# Design review: a minibinder for a Lon N-terminal domain-containing protein

The starting design was a 92-residue minibinder that laid its third strand along a loop of its target, a Lon N-terminal domain-containing protein from Gammaproteobacteria.

Target: MQEFAKIAIFPIPDMVAFPGTEVPLHVFEPRYRKMVEESVARNQMIAVCNIEKQISPAKKNSSLQEVLTSNQATYQPRTIFSAGFCNPPEKTKDGRLYVTINIAQRYKLIEEIQTLPYRIAKCSELHDDSTESEALVPLQTKIVNSLTMLTSLESPPQVNGFDRISWLSVDPISFSFKIFQLLRFDSETMQTLLEMTNPKQRLNTISEILNQI

Starting design: MAKTKLIIKGFELIGPNKLKVKGVFEANGRKIEITKLVKAKDLAKALKESGDKKALEFFKKQFEEAKKEKKIREFEMESEALLKLVKKRAKQ

Predicted complex (target, then binder):
């Protein structure tokens, strides 16, 4: 027996979000304003998805009025993404929305079940492979130490600072996602990391990238 | 030979002496963005110790403006001297 979730799809070029992070968004297109309002009312998750490709172009040189009254580019989303719940939106006088999506889990797109006015898809949760958390602690520690040393403004670097202790108290698998609240690579690298179900591989890849500095 | 750059892209003033700083390391064609909470006086001290007087004065001006009006400051401040200081300390 396989369980599915119905999730509203918000494709955003070069945006990759991770479980346990917050994604602030400025929403101006009519379809996505409708999506936000309906998802909040229904307690329905919204997926933040990087794109595979642009399907149709945005209008060039659009006025503010045109942007607020018509939809823009259409995108094919990546099939692995993250999703979460949207806080009640803050609405401007001209109808634009400022929102925060609290990302909960990763998902794989199984089947599109609605196309218009915005997409809703049947999705299954993407889980990590079974791994003992204790085996990951050395990698977590290495990453935290690297970030601490590279961003320390004191001499000698303060290894027992609040940020270090806080990050080391997080479960290593959760850490491998939550660190992207403060850390950002290019979007293709971020998408690759999101898709990894082997948490050791994910942590190793993060460490290797940081070693390039 | 690839050369690493450190560019401070701005900060948000979140307390009297507390900044949320956005920094970008550029190395080998890759950009690595790191956001960190720092004390404003520690950043000023590091810039002073690095010898980058121009960056120190620019930072002080941005910090004073953040205290007066706009808590979020966006700019690009590259400091080779600060990068050298940070890397030297990381190897100790």

Binder residues Glu33 and Thr35 paired backbone to backbone with target residues Arg184 and Leu182. Nearby binder side chains covered the target's Leu147, Leu150, Phe185, Ile209 and Ile213, while the first and third helices met the loop around its Leu153. Throughout, residues numbered above 92 are the target's and the rest are the binder's.

All structures and outcomes here were computed, and none was measured. Each mutant was compared with the template, the best design up to that point.

## 1. Positions 25 and 33

The first mutant had isoleucine in place of Phe25, which lay against Leu150 and Ile213, and phenylalanine in place of Glu33, the partner of Arg184. The predicted loss was large, and no reliable pose emerged. Losing the ring at 25 may have loosened the hydrophobic packing.

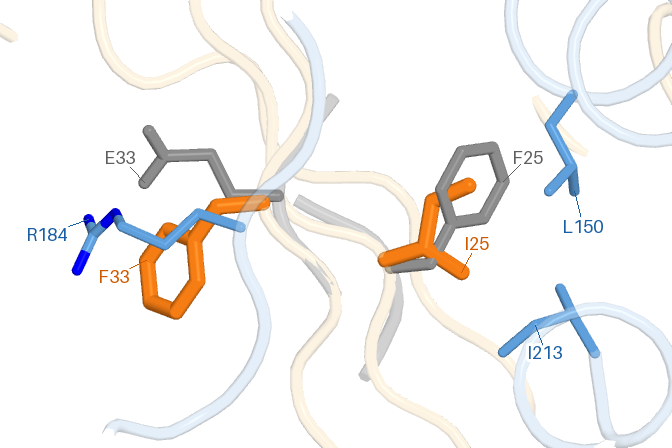
Phenylalanine in place of Glu33 and isoleucine in place of Phe25, with old side chains gray, new ones orange, and target residues Leu150, Arg184 and Ile213 blue. Throughout, dashed lines are the polar contacts of just the one model drawn; the description keeps to bonds found in a majority of the models.

## 2. Positions 4 and 87

Isoleucine went in place of Thr4 and tyrosine in place of Lys87, both of which only grazed Ile213. The mutant came out far behind in the prediction, with no dependable placement. Such marginal contacts did not explain this.

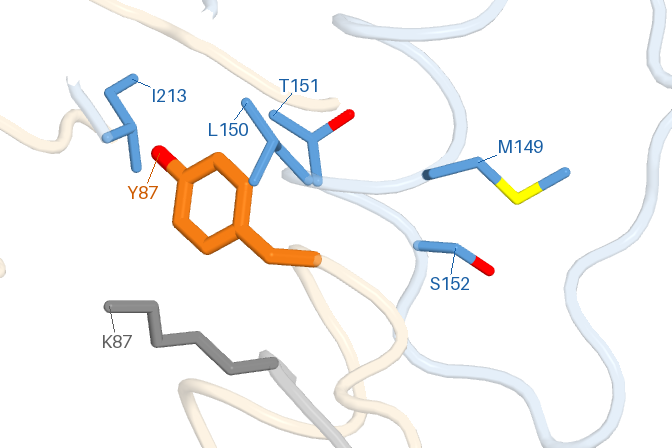
Tyrosine in place of Lys87, overlaid on the template's pose near Leu150 and Ile213.

## 3. Positions 33 and 36

Proline in place of Glu33 and glutamate in place of Lys36 changed residues hydrogen-bonded to Arg184 and Thr151, respectively. The modelled interface deteriorated sharply, leaving the pose uncertain. Proline lacks a backbone amide hydrogen and probably disrupted strand pairing, though the charge reversal may have contributed.

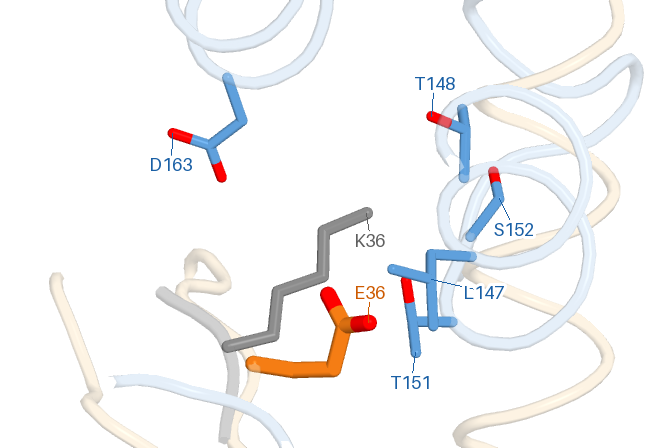
Glutamate in place of Lys36, overlaid on the template's pose near Thr151 and Asp163.

## 4. Positions 33 and 37

This mutant carried tryptophan in place of Glu33, beside Arg184, and threonine in place of Leu37, which had no consistent target contact. It gave a predicted gain and became the template. Trp33 kept the backbone bond and also reached Phe185, a plausible source of the gain, since Thr37 stayed off the interface.

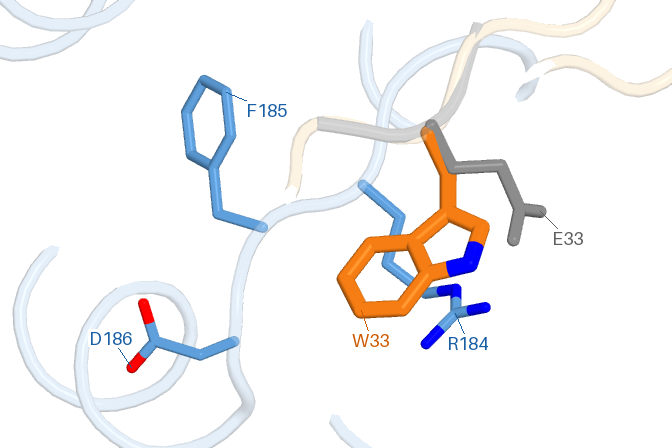
Tryptophan in place of Glu33, with Arg184, Phe185 and Asp186.

## 5. Positions 23 and 86

Leucine went in place of Gly23, which lacked steady contact, and isoleucine in place of Val86, which now only brushed Met149, Leu150 and Ser152. The pair was predicted to strengthen binding and was kept. Leu23 reached Thr151 and Leu153, Ile86 settled against Met149 and Leu150, and Lys36 gained a salt bridge to Glu154. The larger aliphatic groups probably filled gaps.

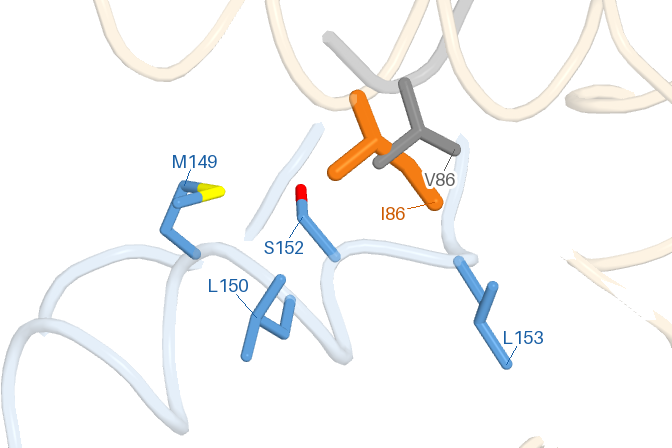
Isoleucine in place of Val86, with Met149, Leu150, Ser152 and Leu153.

## 6. Positions 23, 31, 87 and 90

Isoleucine went in place of both Leu23, on Thr151 and Leu153, and Ala90, on Met149. At the fringe, glutamine stood in place of Lys31 and leucine in place of Lys87. The prediction hardly moved, so the template stayed. Ile90 added Leu150 while Ile23 lost Leu153, perhaps an even trade.

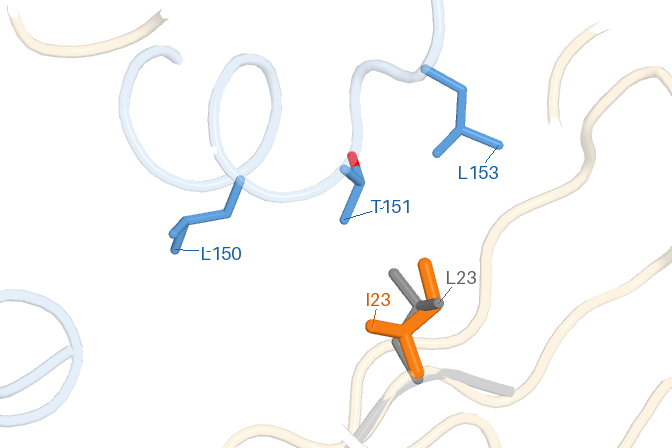
Isoleucine in place of Leu23, with Leu150, Thr151 and Leu153.

## 7. Positions 30, 33, 38 and 89

Histidine went in place of Arg30, salt-bridged to Asp186, and threonine in place of Trp33, on Arg184 and Phe185. Tyrosine went in place of both Val38, on Leu153, and Arg89, bonded to the backbone of Ser152 and Glu154. The modelled interface improved, and all four mutations were carried forward.

Tyr38 hydrogen-bonded to the Thr151 backbone while covering Leu153, and Tyr89 lay along Leu153, Glu154 and Ser155. His30 rested on Ile209 and Gln212, and Asn28 gained a hydrogen bond to Gln212. Together these apparently outweighed the lost salt bridge and tryptophan packing.

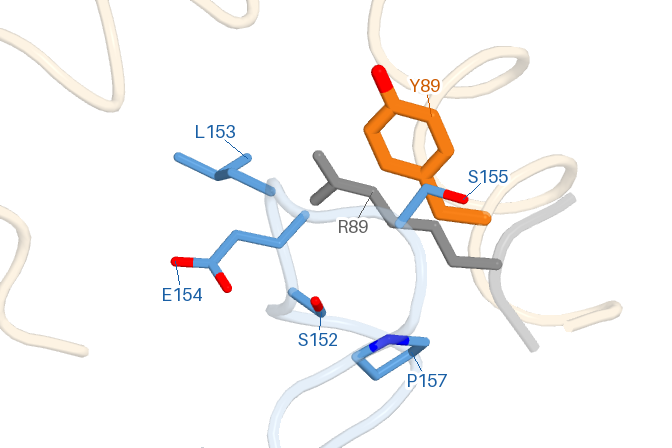
Tyrosine in place of Arg89, with Leu153, Glu154 and Ser155.

## 8. Positions 31 and 33

The mutant had asparagine in place of Lys31, loosely near Asp186, and alanine in place of Thr33, paired with Arg184. It was level in the prediction and was not kept. Asn31 hydrogen-bonded to Asp186 without evident benefit. Ala33 preserved the pairing, suggesting that the backbone mattered most there.

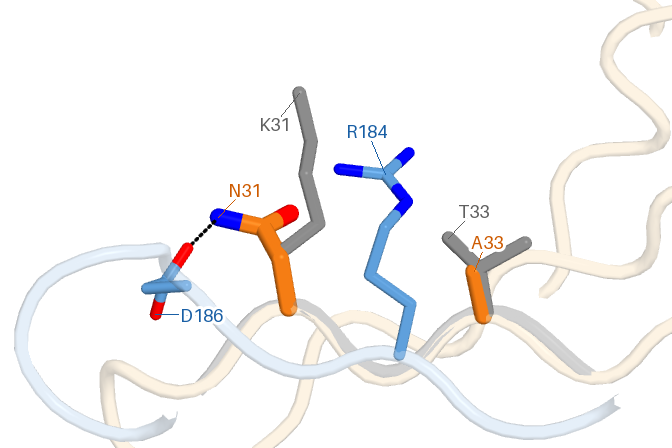
Asparagine in place of Lys31 and alanine in place of Thr33, with Arg184 and Asp186.

## 9. Positions 38 and 86

Valine returned in place of both Tyr38, on Thr151 and Leu153, and Ile86, on Leu150 and Leu153. This was predicted to weaken binding. Val38 no longer reached Thr151, nor Val86 Leu153, so the extra reach probably mattered at one or both positions.

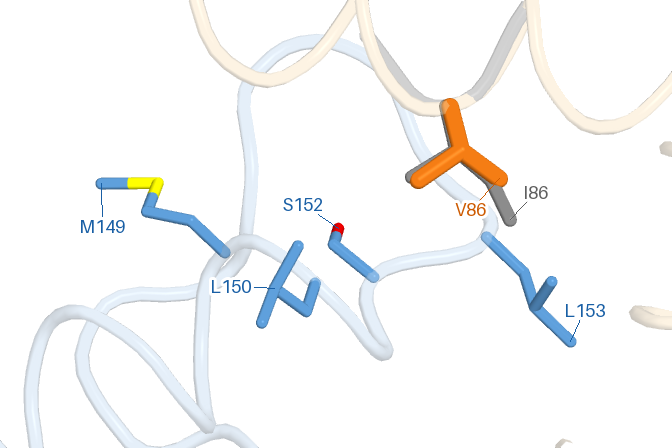
Valine in place of Ile86, with Leu150 and Leu153.

## 10. Positions 23, 31, 35 and 42

Valine went in place of Leu23, on Thr151, and arginine in place of the peripheral Lys31. Lysine went in place of Thr35, paired with Leu182, and glutamate in place of Asp42, near Glu154. Predicted binding was essentially unchanged, and the template stood. Val23 lost its contact, but Lys35 kept the pairing and Glu42 the like-charge encounter, which may explain the small effect.

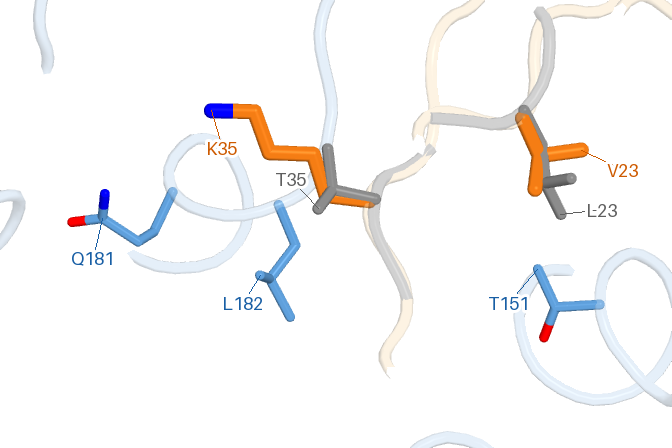
Lysine in place of Thr35 and valine in place of Leu23, with Thr151, Gln181 and Leu182.

## 11. Positions 27, 34, 36 and 38

Tryptophan went in place of Ala27, on Gln212 and Ile213, and phenylalanine in place of Ile34, among Leu147, Leu150, Thr151 and Phe162. Serine in place of Lys36 and glutamate in place of Tyr38 changed further neighbours of Thr151. A large predicted loss followed. Trp27 spread over more surface and Phe34 kept the same partners, but Ser36, Glu38 and Leu23 largely let go of Thr151. Uncovering that patch, or crowding at 34, may have been responsible.

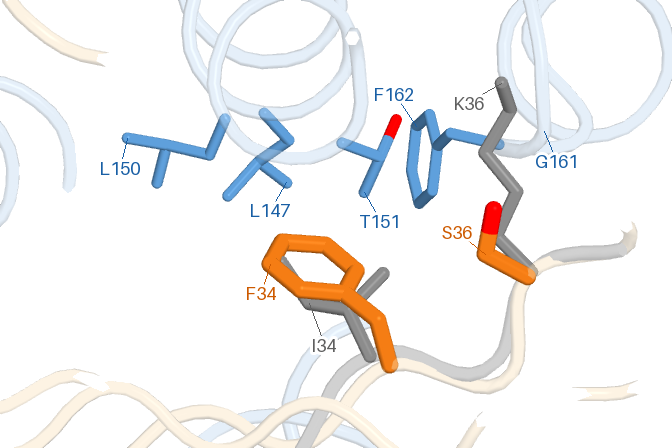
Phenylalanine in place of Ile34 and serine in place of Lys36, with the template overlaid on the new pose near Leu150, Thr151 and Phe162.

## 12. Positions 25 and 34

Methionine in place of Phe25 and asparagine in place of Ile34 altered side chains that both met Leu150. The pair was predicted to impair binding severely, and no trustworthy pose remained. A polar amide among leucines would be costly to bury, and flexible methionine may have replaced the ring poorly.

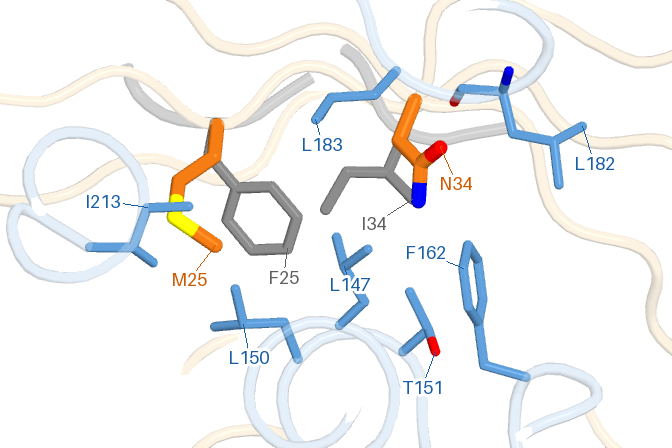
Asparagine in place of Ile34 and methionine in place of Phe25, overlaid on the template's pose near Leu147, Leu150 and Ile213.

## 13. Positions 30, 42, 90 and 92

Leucine went in place of His30, on Ile209 and Gln212, and tyrosine in place of Asp42, near Glu154. Isoleucine went in place of Ala90, on Met149, and asparagine in place of Gln92, bonded to Ser155. The mutant came out behind in the prediction. Leu30 lost Ile209 and the shorter Asn92 left the target, either of which could have outweighed removing the charge at 42.

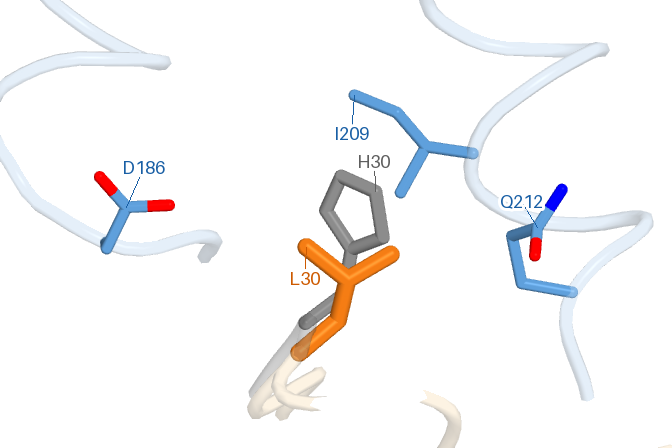
Leucine in place of His30, with Asp186, Ile209 and Gln212.

## 14. Positions 34 and 86

Tryptophan in place of Ile34 and phenylalanine in place of Ile86 enlarged residues resting on Leu150. The modelled interface deteriorated. Trp34 reached Ile179, Leu182 and Leu183, but neither new ring met Leu150, and Phe25 lost it too. The bulk probably shifted the binder off that leucine.

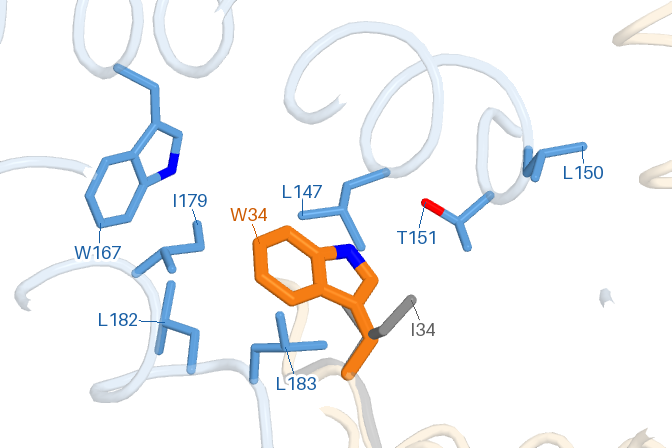
Tryptophan in place of Ile34, with Leu147, Leu150, Ile179 and Leu183.

## 15. Positions 27 and 30

Valine went in place of Ala27 and arginine in place of His30, both neighbours of Gln212. There was no clear predicted change, and the template remained. Val27 kept alanine's partners, while Arg30 touched Ile209 without regaining its salt bridge. Asn28 lost its bond to Gln212, which therefore seemed dispensable.

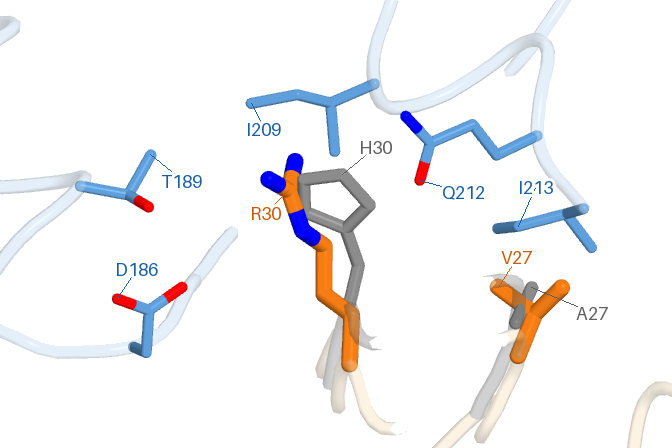
Arginine in place of His30 and valine in place of Ala27, with Asp186, Ile209, Gln212 and Ile213.

## 16. Positions 36 and 46

This mutant had leucine in place of Lys36, on Thr151 and Phe162, and lysine in place of Ala46, on Leu153. The result was a predicted loss. Both new residues kept those partners, but Ile34 parted from Phe162, the Thr35 packing from Leu182, and Ile86 from Leu153. Either mutation may have disturbed the surrounding fit.

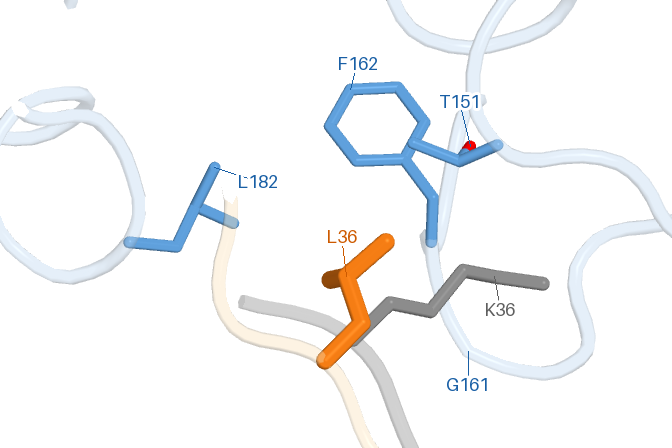
Leucine in place of Lys36, with Thr151, Gly161, Phe162 and Leu182.

## 17. Positions 25 and 28

Tryptophan went in place of Phe25, on Leu150 and Ile213, and glycine in place of Asn28, bonded to Gln212. The mutant roughly tied in the prediction and was not adopted. Trp25 kept the packing and hydrogen-bonded to the Leu150 backbone, possibly offsetting the reduced contact with Gln212.

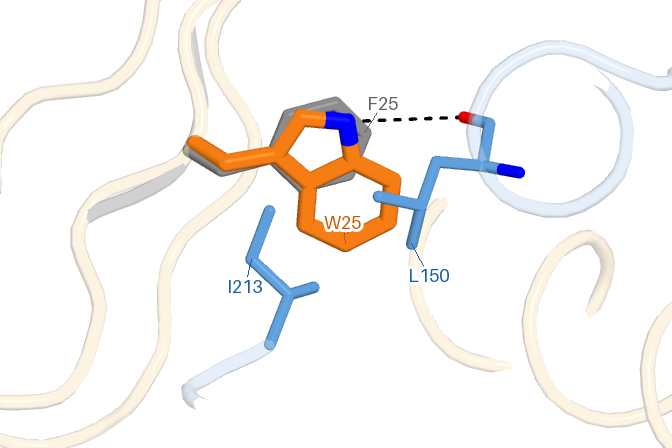
Tryptophan in place of Phe25, with Leu150 and Ile213.

## The final design and what the predictions favor

Mutant 7 was the best design, far ahead of the start in the prediction. It differed from the start by Leu23, His30, Thr33, Thr37, Tyr38, Ile86 and Tyr89.

Final design: MAKTKLIIKGFELIGPNKLKVKLVFEANGHKITITKTYKAKDLAKALKESGDKKALEFFKKQFEEAKKEKKIREFEMESEALLKLIKKYAKQ

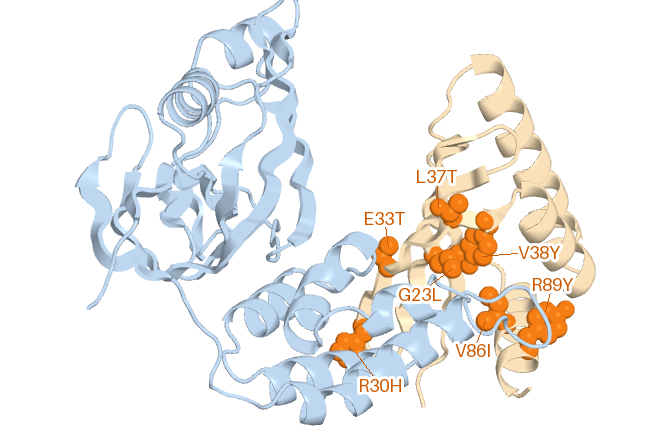
The final complex, with the target pale blue, the binder pale orange and side chains that differ from the start as orange spheres.

Mutations always came in groups, so single-position preferences are inferences. The predictions favored a strand paired with the target's Arg184 and Leu182 through binder positions 33 and 35, where several side chains served. Beside it they favored close hydrophobic cover of Leu150 and Ile213, with an aromatic ring at 25 and isoleucine at 34 and 86. Ile32 also sat in this patch but was never varied. Around Thr151 and the Leu153 loop, the favored combination included tyrosines at 38 and 89, an aliphatic residue at 23, lysine at 36 and alanine at 46. Positions 28 and 31 tolerated change.

The predictions argued against proline in the paired strand, polar or aromatic residues at 34, a bulky ring at 86, and acidic residues at 36 or 38. Extra contacts elsewhere did not rescue mutants that gave up most of their cover of the target's Leu150 or Thr151.